Scientist: The target is a thioredoxin domain-containing protein from Bacteroidales.

Target sequence: MKPIKLFYQARCPFCKRAFNYIDELKKRPVYKDIVIETIEETEHPDIADQYDYYYVPTFYIADEKVHEGGIYPNEVEAIFKKALVQE

Starting binder: RLKFKDLSKELQLEIFKEFLKDMPTFARKVSERIGGGPETILKNLSPKSRKYFVDWANYWVDENLN

In silico complex, binder last:
Amino acid sequence: MKPIKLFYQARCPFCKRAFNYIDELKKRPVYKDIVIETIEETEHPDIADQYDYYYVPTFYIADEKVHEGGIYPNEVEAIFKKALVQE
Amino acid sequence: RLKFKDLSKELQLEIFKEFLKDMPTFARKVSERIGGGPETILKNLSPKSRKYFVDWANYWVDENLN
């Protein structure tokens, strides 16, 4: 699979929901091995500044931005499926 | 239950200032693009930025005023 990168801010309610959806999806065998590199933007501003986004959570697959902002469970699953297909 | 849209302009601006404190990466990038102080930034937010902020603001209102 291609690597997934998730930019977030720890206090953001939209990010907390995204992590809940990720955790629920990863209970399913097809997604249990999905690996997400999580980057807290306030702890790593040097990394965050290299990427063109404004709204957390933001998802990248192999450095292609695939979602920016609040996210629903079906959109998280679509990201997982896209990452799996690409390798 | 109160919603952000029902609040005074003055309280809306104060909530936006709290949002900028909570989202320093957003605040920095938007300040670089739009310029000016918080009131000018709020007035000139793109539709996408405004929706993102208003959604956040309704969470804030629910936690702090409802």

Colleague: All the structures and outcomes we discuss are computed predictions, not measurements.

Scientist: What does S46->E do in the binder?

Colleague: The mutant ranks about level with the starting design, which remains the incumbent, our best so far. Binder S46 sits in a loop and only grazes target Y55, and glutamate finds no lasting partner there. Little seems to be at stake in that contact.

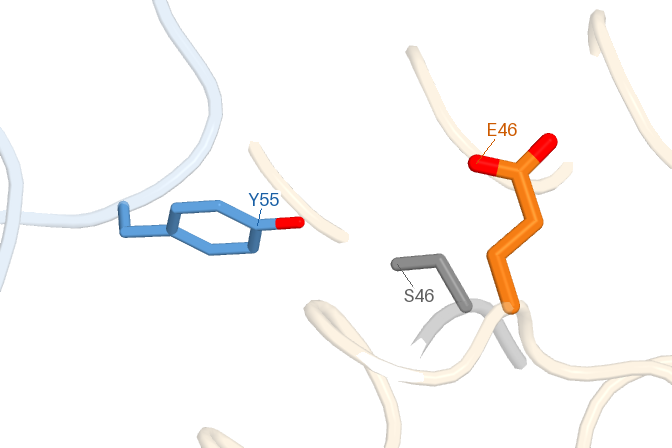
S46->E beside target Y55, with the old side chain in gray, the new one in orange and the target in blue. The close-ups each come from a single predicted structure, whose polar contacts are dashed; the text counts only contacts that most of the models share.

Scientist: And Y52->E, in the binder's fourth helix?

Colleague: It ranks far lower. The tyrosine rests against target F14 and Y55 and hydrogen-bonds to the backbone of target V56. With glutamate, the binder cannot be placed reliably, plausibly because a charged side chain is a poor substitute for a ring among aromatic neighbours.

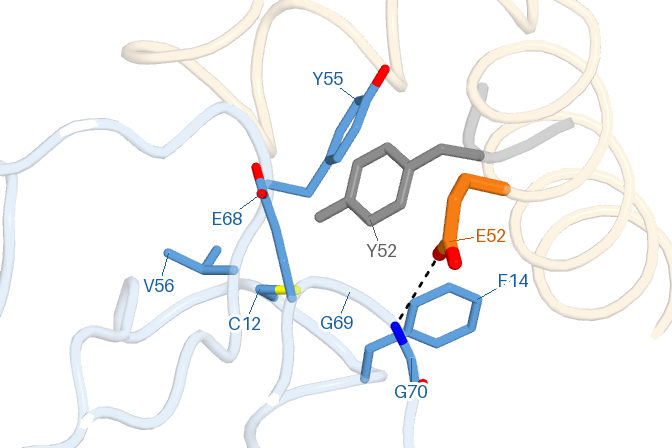
Y52->E, with target residues including F14, Y55 and V56.

Scientist: How about K29->R, in the second helix?

Colleague: That ranks higher and becomes the incumbent. Like lysine, arginine hydrogen-bonds to the backbone of target Y51 and Y53 and lies against target Y54. The new contacts are nearby, where binder P24 now touches target E41 and binder T25 gains a backbone hydrogen bond to it. Arginine may seat the helix a little differently.

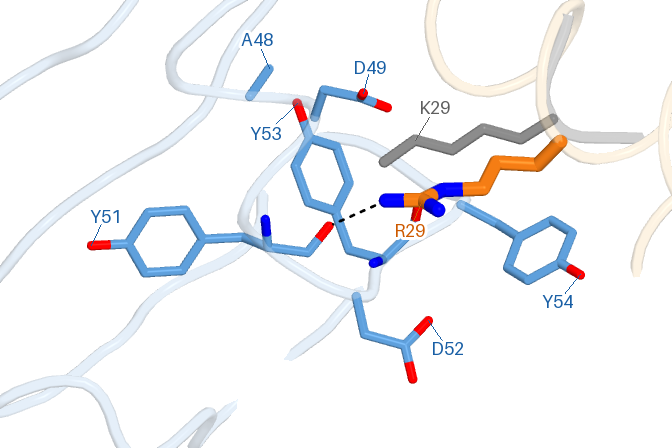
K29->R, with target residues including Y51, Y53 and Y54.

Scientist: What happens with W56->F, in the fourth helix?

Colleague: This mutant ranks far lower. Either ring contacts target F14, so the local picture doesn't explain it. Farther off, binder M23 loses target V56, and binder P24 and T25 trade their recent gains at target E41 for other contacts. Perhaps the larger ring helps set the binder's overall position.

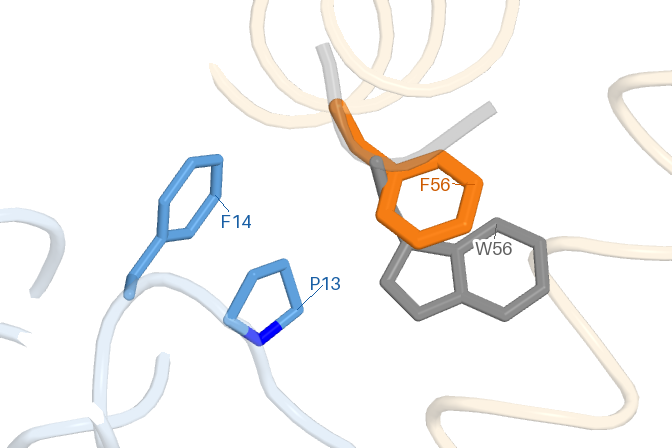
W56->F beside target P13 and F14.

Scientist: And S49->W, on the same helix?

Colleague: It ranks far below the incumbent. Serine hydrogen-bonds to target Y55, whereas tryptophan leaves no dependable model of the complex. My inference is that this spot suits a small hydroxyl and has little room for a double ring.

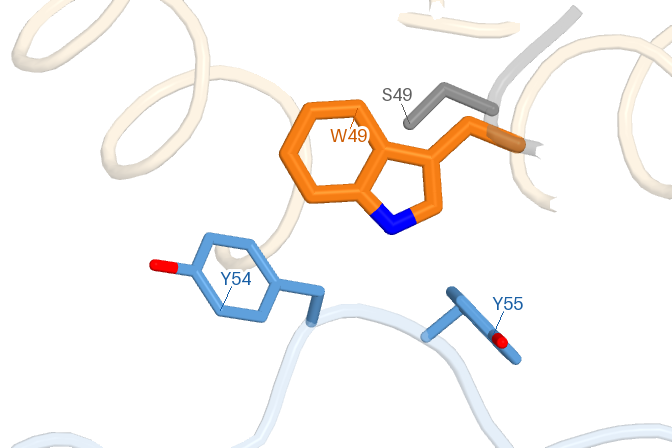
S49->W beside target Y54 and Y55.

Scientist: What about T25->I together with E32->A, both in the second helix?

Colleague: The pair ranks higher, and both changes are carried forward. Threonine's hydrogen bonds to target E41 and Y53 give way to isoleucine's packing against target E41, A48 and Y53. Binder R29 also gains a hydrogen bond to the backbone of target D49. A nonpolar side chain may suit that alanine and tyrosine surface. Binder position 32 has no persistent target contact before or after, but neither change appears alone, so the credit can't be assigned.

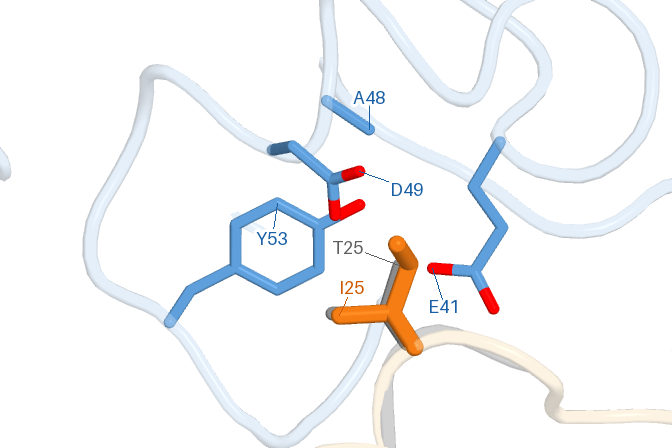
T25->I among target E41, A48, D49 and Y53.

Scientist: Next door, how does P24->Y fare?

Colleague: Far lower in rank. Proline, at the start of the second helix, touches target T42, while tyrosine meets target P45 instead. Binder M23 loses target C12, and binder S49 loses its backbone hydrogen bond to target Y55. A compact, rigid proline may help hold the interface in register.

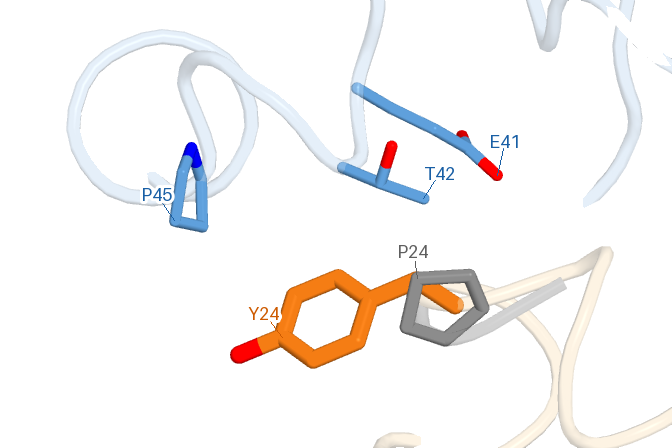
P24->Y near target E41, T42 and P45.

Scientist: What does D22->F do, in the first helix?

Colleague: It ranks far lower. The backbone hydrogen bond to target Q9 survives, and the ring lies against target Q9, R11 and C12, but the salt bridge to R11 is gone. Binder Y59 also loses contact with target F14 and its hydrogen bond to target R17. The added packing apparently cannot replace the charge pairing.

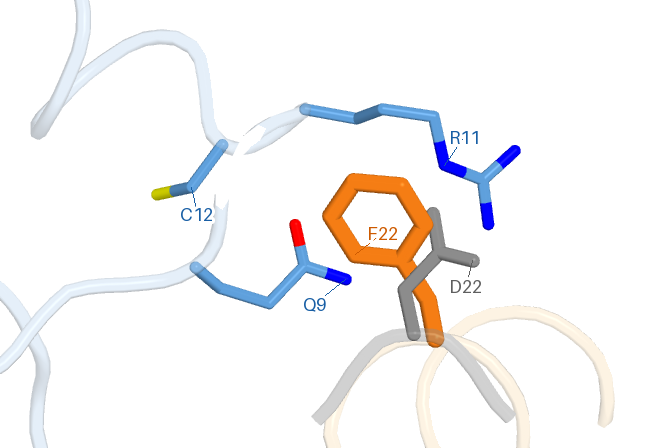
D22->F beside target Q9, R11 and C12.

Scientist: And F26->I, in the second helix?

Colleague: The mutant ranks much lower, although isoleucine still reaches target Y54 and Y55 as phenylalanine does. Its neighbours shift: binder I25 loses target Y53, and binder V30 loses target Y54. A flat ring probably fits these tyrosines in a way that a branched side chain does not.

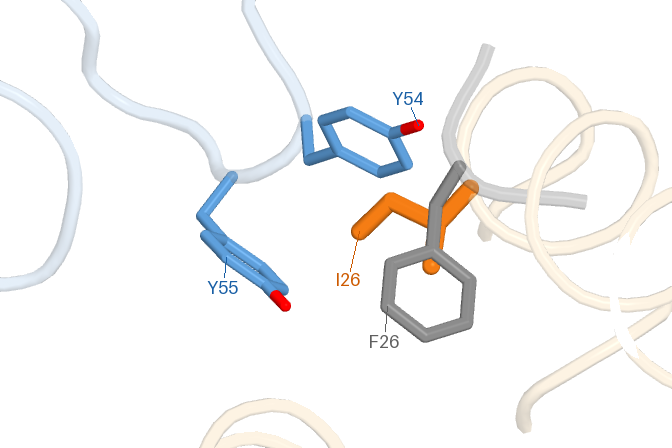
F26->I beside target Y54 and Y55.

Scientist: Suppose I25->L comes with R29->K.

Colleague: Together they rank far lower. Leucine keeps target E41 but loses A48 and Y53. Lysine still lies against target Y54 and bonds to the backbone of target Y53, but no longer to that of D49 or Y51. Both changes look conservative, yet they thin the contacts along the same stretch of target. Their separate costs are unknown.

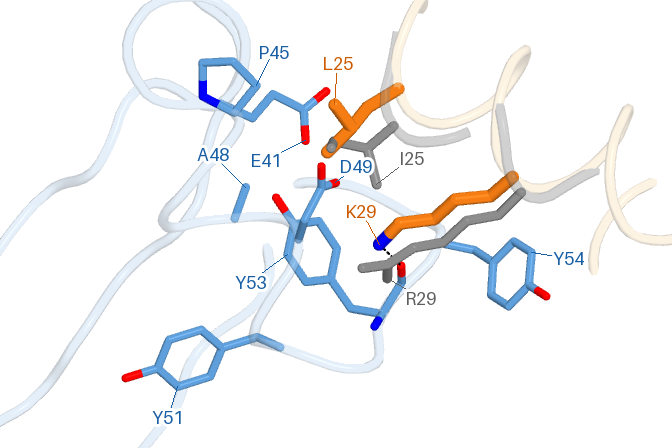
I25->L and R29->K, with target residues including E41, A48, D49, Y51, Y53 and Y54.

Scientist: What about M23->L, in the loop before the second helix?

Colleague: The rank is essentially unchanged, so the incumbent keeps methionine. That side chain touches target Q9, C12 and V56, while leucine reaches only Q9. The contacts don't explain why the loss costs so little.

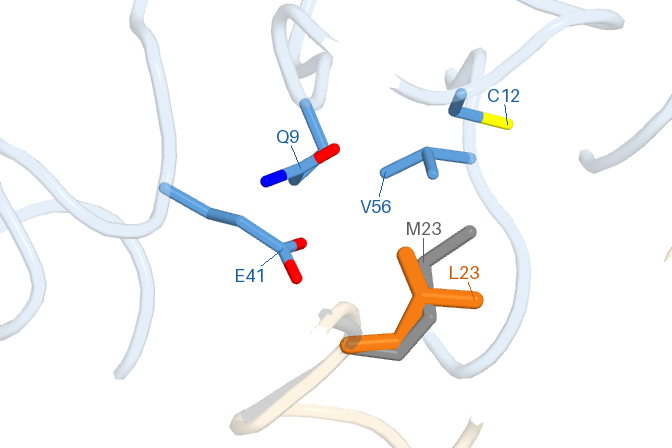
M23->L among target Q9, C12, E41 and V56.

Scientist: And M23->F?

Colleague: Phenylalanine ranks higher, giving a new incumbent. It contacts target Q9, C12 and V56 just as methionine does, and its broad, rigid ring may fill that space better. Binder I25 and R28 also gain packing against target D49, and binder R29 forms a salt bridge with it.

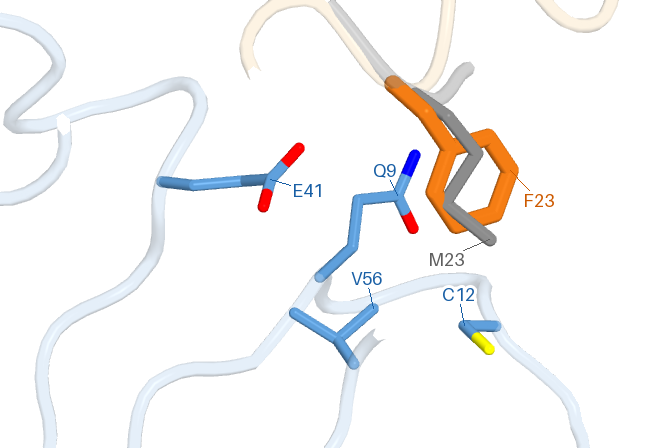
M23->F among target Q9, C12, E41 and V56.

Scientist: How do R29->V and S49->Y do together?

Colleague: They rank far lower, and the binder's placement becomes uncertain. Valine cannot supply arginine's hydrogen bonds to the target backbone or its salt bridge with target D49. Tyrosine adds bulk where serine fits closely against target Y55. Either change, or both, could be responsible.

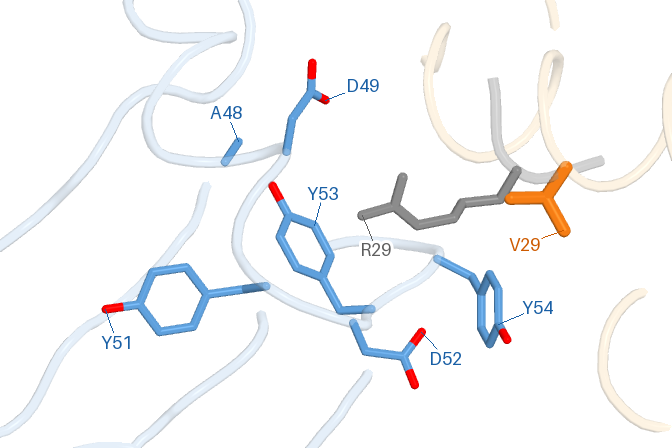
R29->V, with target residues including D49, Y51, Y53 and Y54.

Scientist: What about R33->P with S49->V?

Colleague: This pair ranks far lower too, with no trustworthy arrangement of the complex. In the incumbent, R33 hydrogen-bonds to target Y54 and S49 to target Y55. Proline could distort the second helix, and valine lacks serine's hydroxyl, but this mutant can't separate those effects.

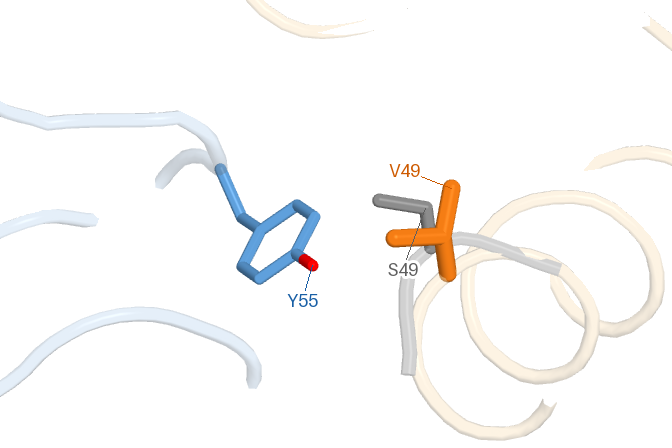
S49->V beside target Y55.

Scientist: Back in the fourth helix, what does Y52->M do?

Colleague: It ranks far lower, and no clear docking emerges. Methionine is hydrophobic, but offers neither a ring for target F14 and Y55 nor a hydroxyl for the backbone of target V56. Since glutamate fares similarly, the problem is probably the loss of tyrosine itself, beyond any effect of charge.

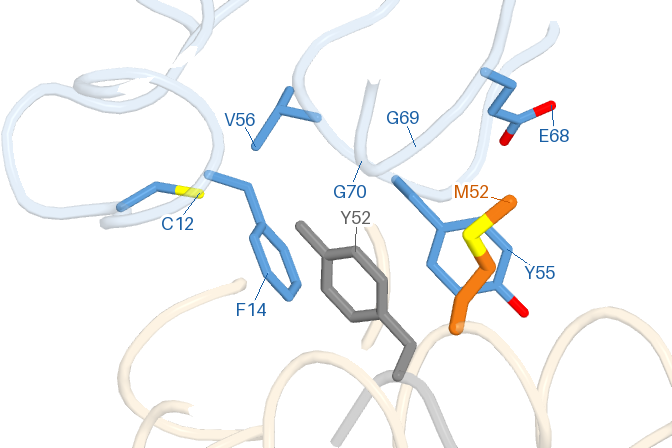
Y52->M, with target residues including F14, Y55 and V56.

Scientist: And R29->K combined with Y59->E?

Colleague: They rank about even with the incumbent, which stays. Lysine keeps the bonds to the backbone of target Y51 and Y53, and the contact with Y54, but loses target D49. In the fourth helix, glutamate keeps target P13, gives up F14, and replaces tyrosine's hydrogen bond to target R17 with a salt bridge. That might offset a cost from lysine, or both changes might matter little here.

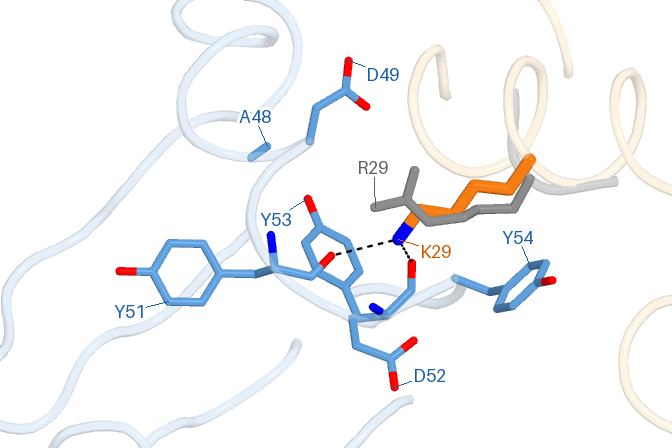
R29->K, with target residues including D49, Y51, Y53 and Y54.

Scientist: What if R29->K is paired with D22->F instead?

Colleague: That mutant ranks lower. Phenylalanine again trades the salt bridge with target R11 for packing, while lysine loses target D49 and picks up the backbone of target A48. Binder I25 also slips from target D49 and Y53 toward P45. The drop is smaller than for D22->F alone, but the incumbent now carries F23, so we can't conclude that lysine softens it.

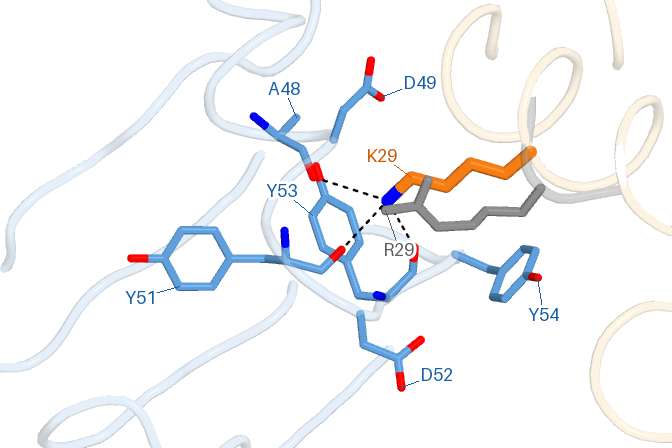
R29->K, with target residues including A48, D49, Y51 and Y53.

Scientist: What does R29->A do by itself?

Colleague: Alanine ranks far lower, leaving the binder without a convincing position. A methyl group cannot bond to the backbone of target D49, Y51 and Y53 or pair with the charge of D49. This suggests that the position needs a long, positively charged hydrogen-bond donor.

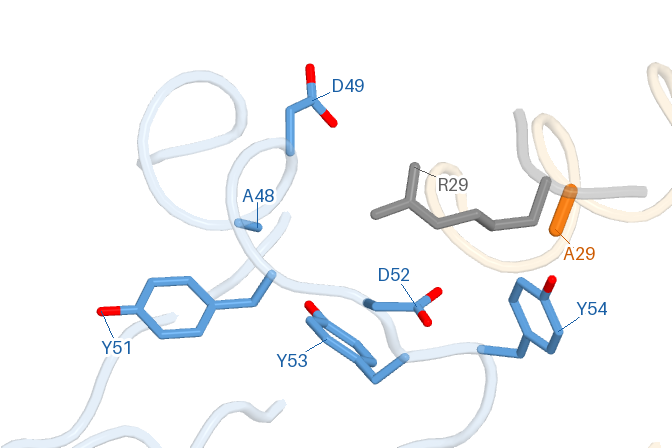
R29->A, with target residues including D49, Y51, Y53 and Y54.

Scientist: Which design comes out best overall?

Colleague: The one carrying M23->F, T25->I, K29->R and E32->A. It ranks far higher than the start, and its interface is predicted with confidence.

Final binder: RLKFKDLSKELQLEIFKEFLKDFPIFARRVSARIGGGPETILKNLSPKSRKYFVDWANYWVDENLN

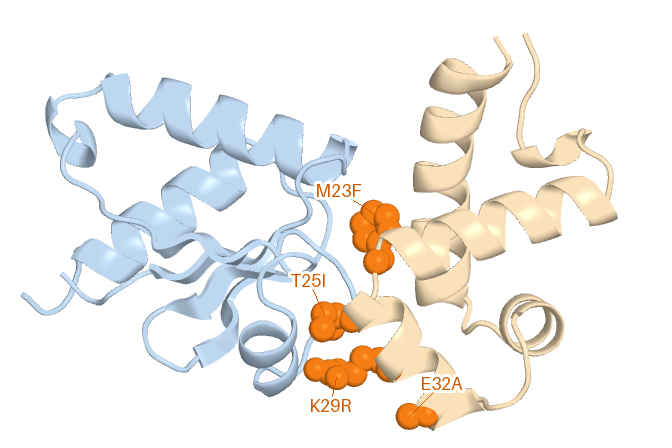
The whole final complex, with the target in pale blue, the binder in pale orange and the side chains that differ from the start as orange spheres.

Scientist: So what does this target want from a binder?

Colleague: Along the target's stretch from A48 to Y55, the predictions favor a binder helix with arginine at 29, bonding to the target backbone and pairing with target D49. Lysine is tolerated in some combinations but ranks lower in the direct comparison. On that helix they also favor phenylalanine at 26 against target Y54 and Y55, and proline at 24 by target T42. Isoleucine at 25 appears to suit target A48 and Y53, though that evidence comes only from paired changes.

Around target Q9, R11 and C12, they favor aspartate at binder position 22 for its salt bridge and phenylalanine at 23 for packing. On the binder's fourth helix, they favor a small serine at 49 against target Y55, tyrosine at 52 bridging target F14, Y55 and V56, and tryptophan at 56 on target F14. Binder position 46 accepts glutamate, and 59 may as well.

The predictions disfavor bulk at binder positions 24 and 49, a short side chain at 29, and trading the charge at 22 for a ring. They also argue against shrinking or replacing the aromatics at 26, 52 and 56, even where the substitute touches the same target residues.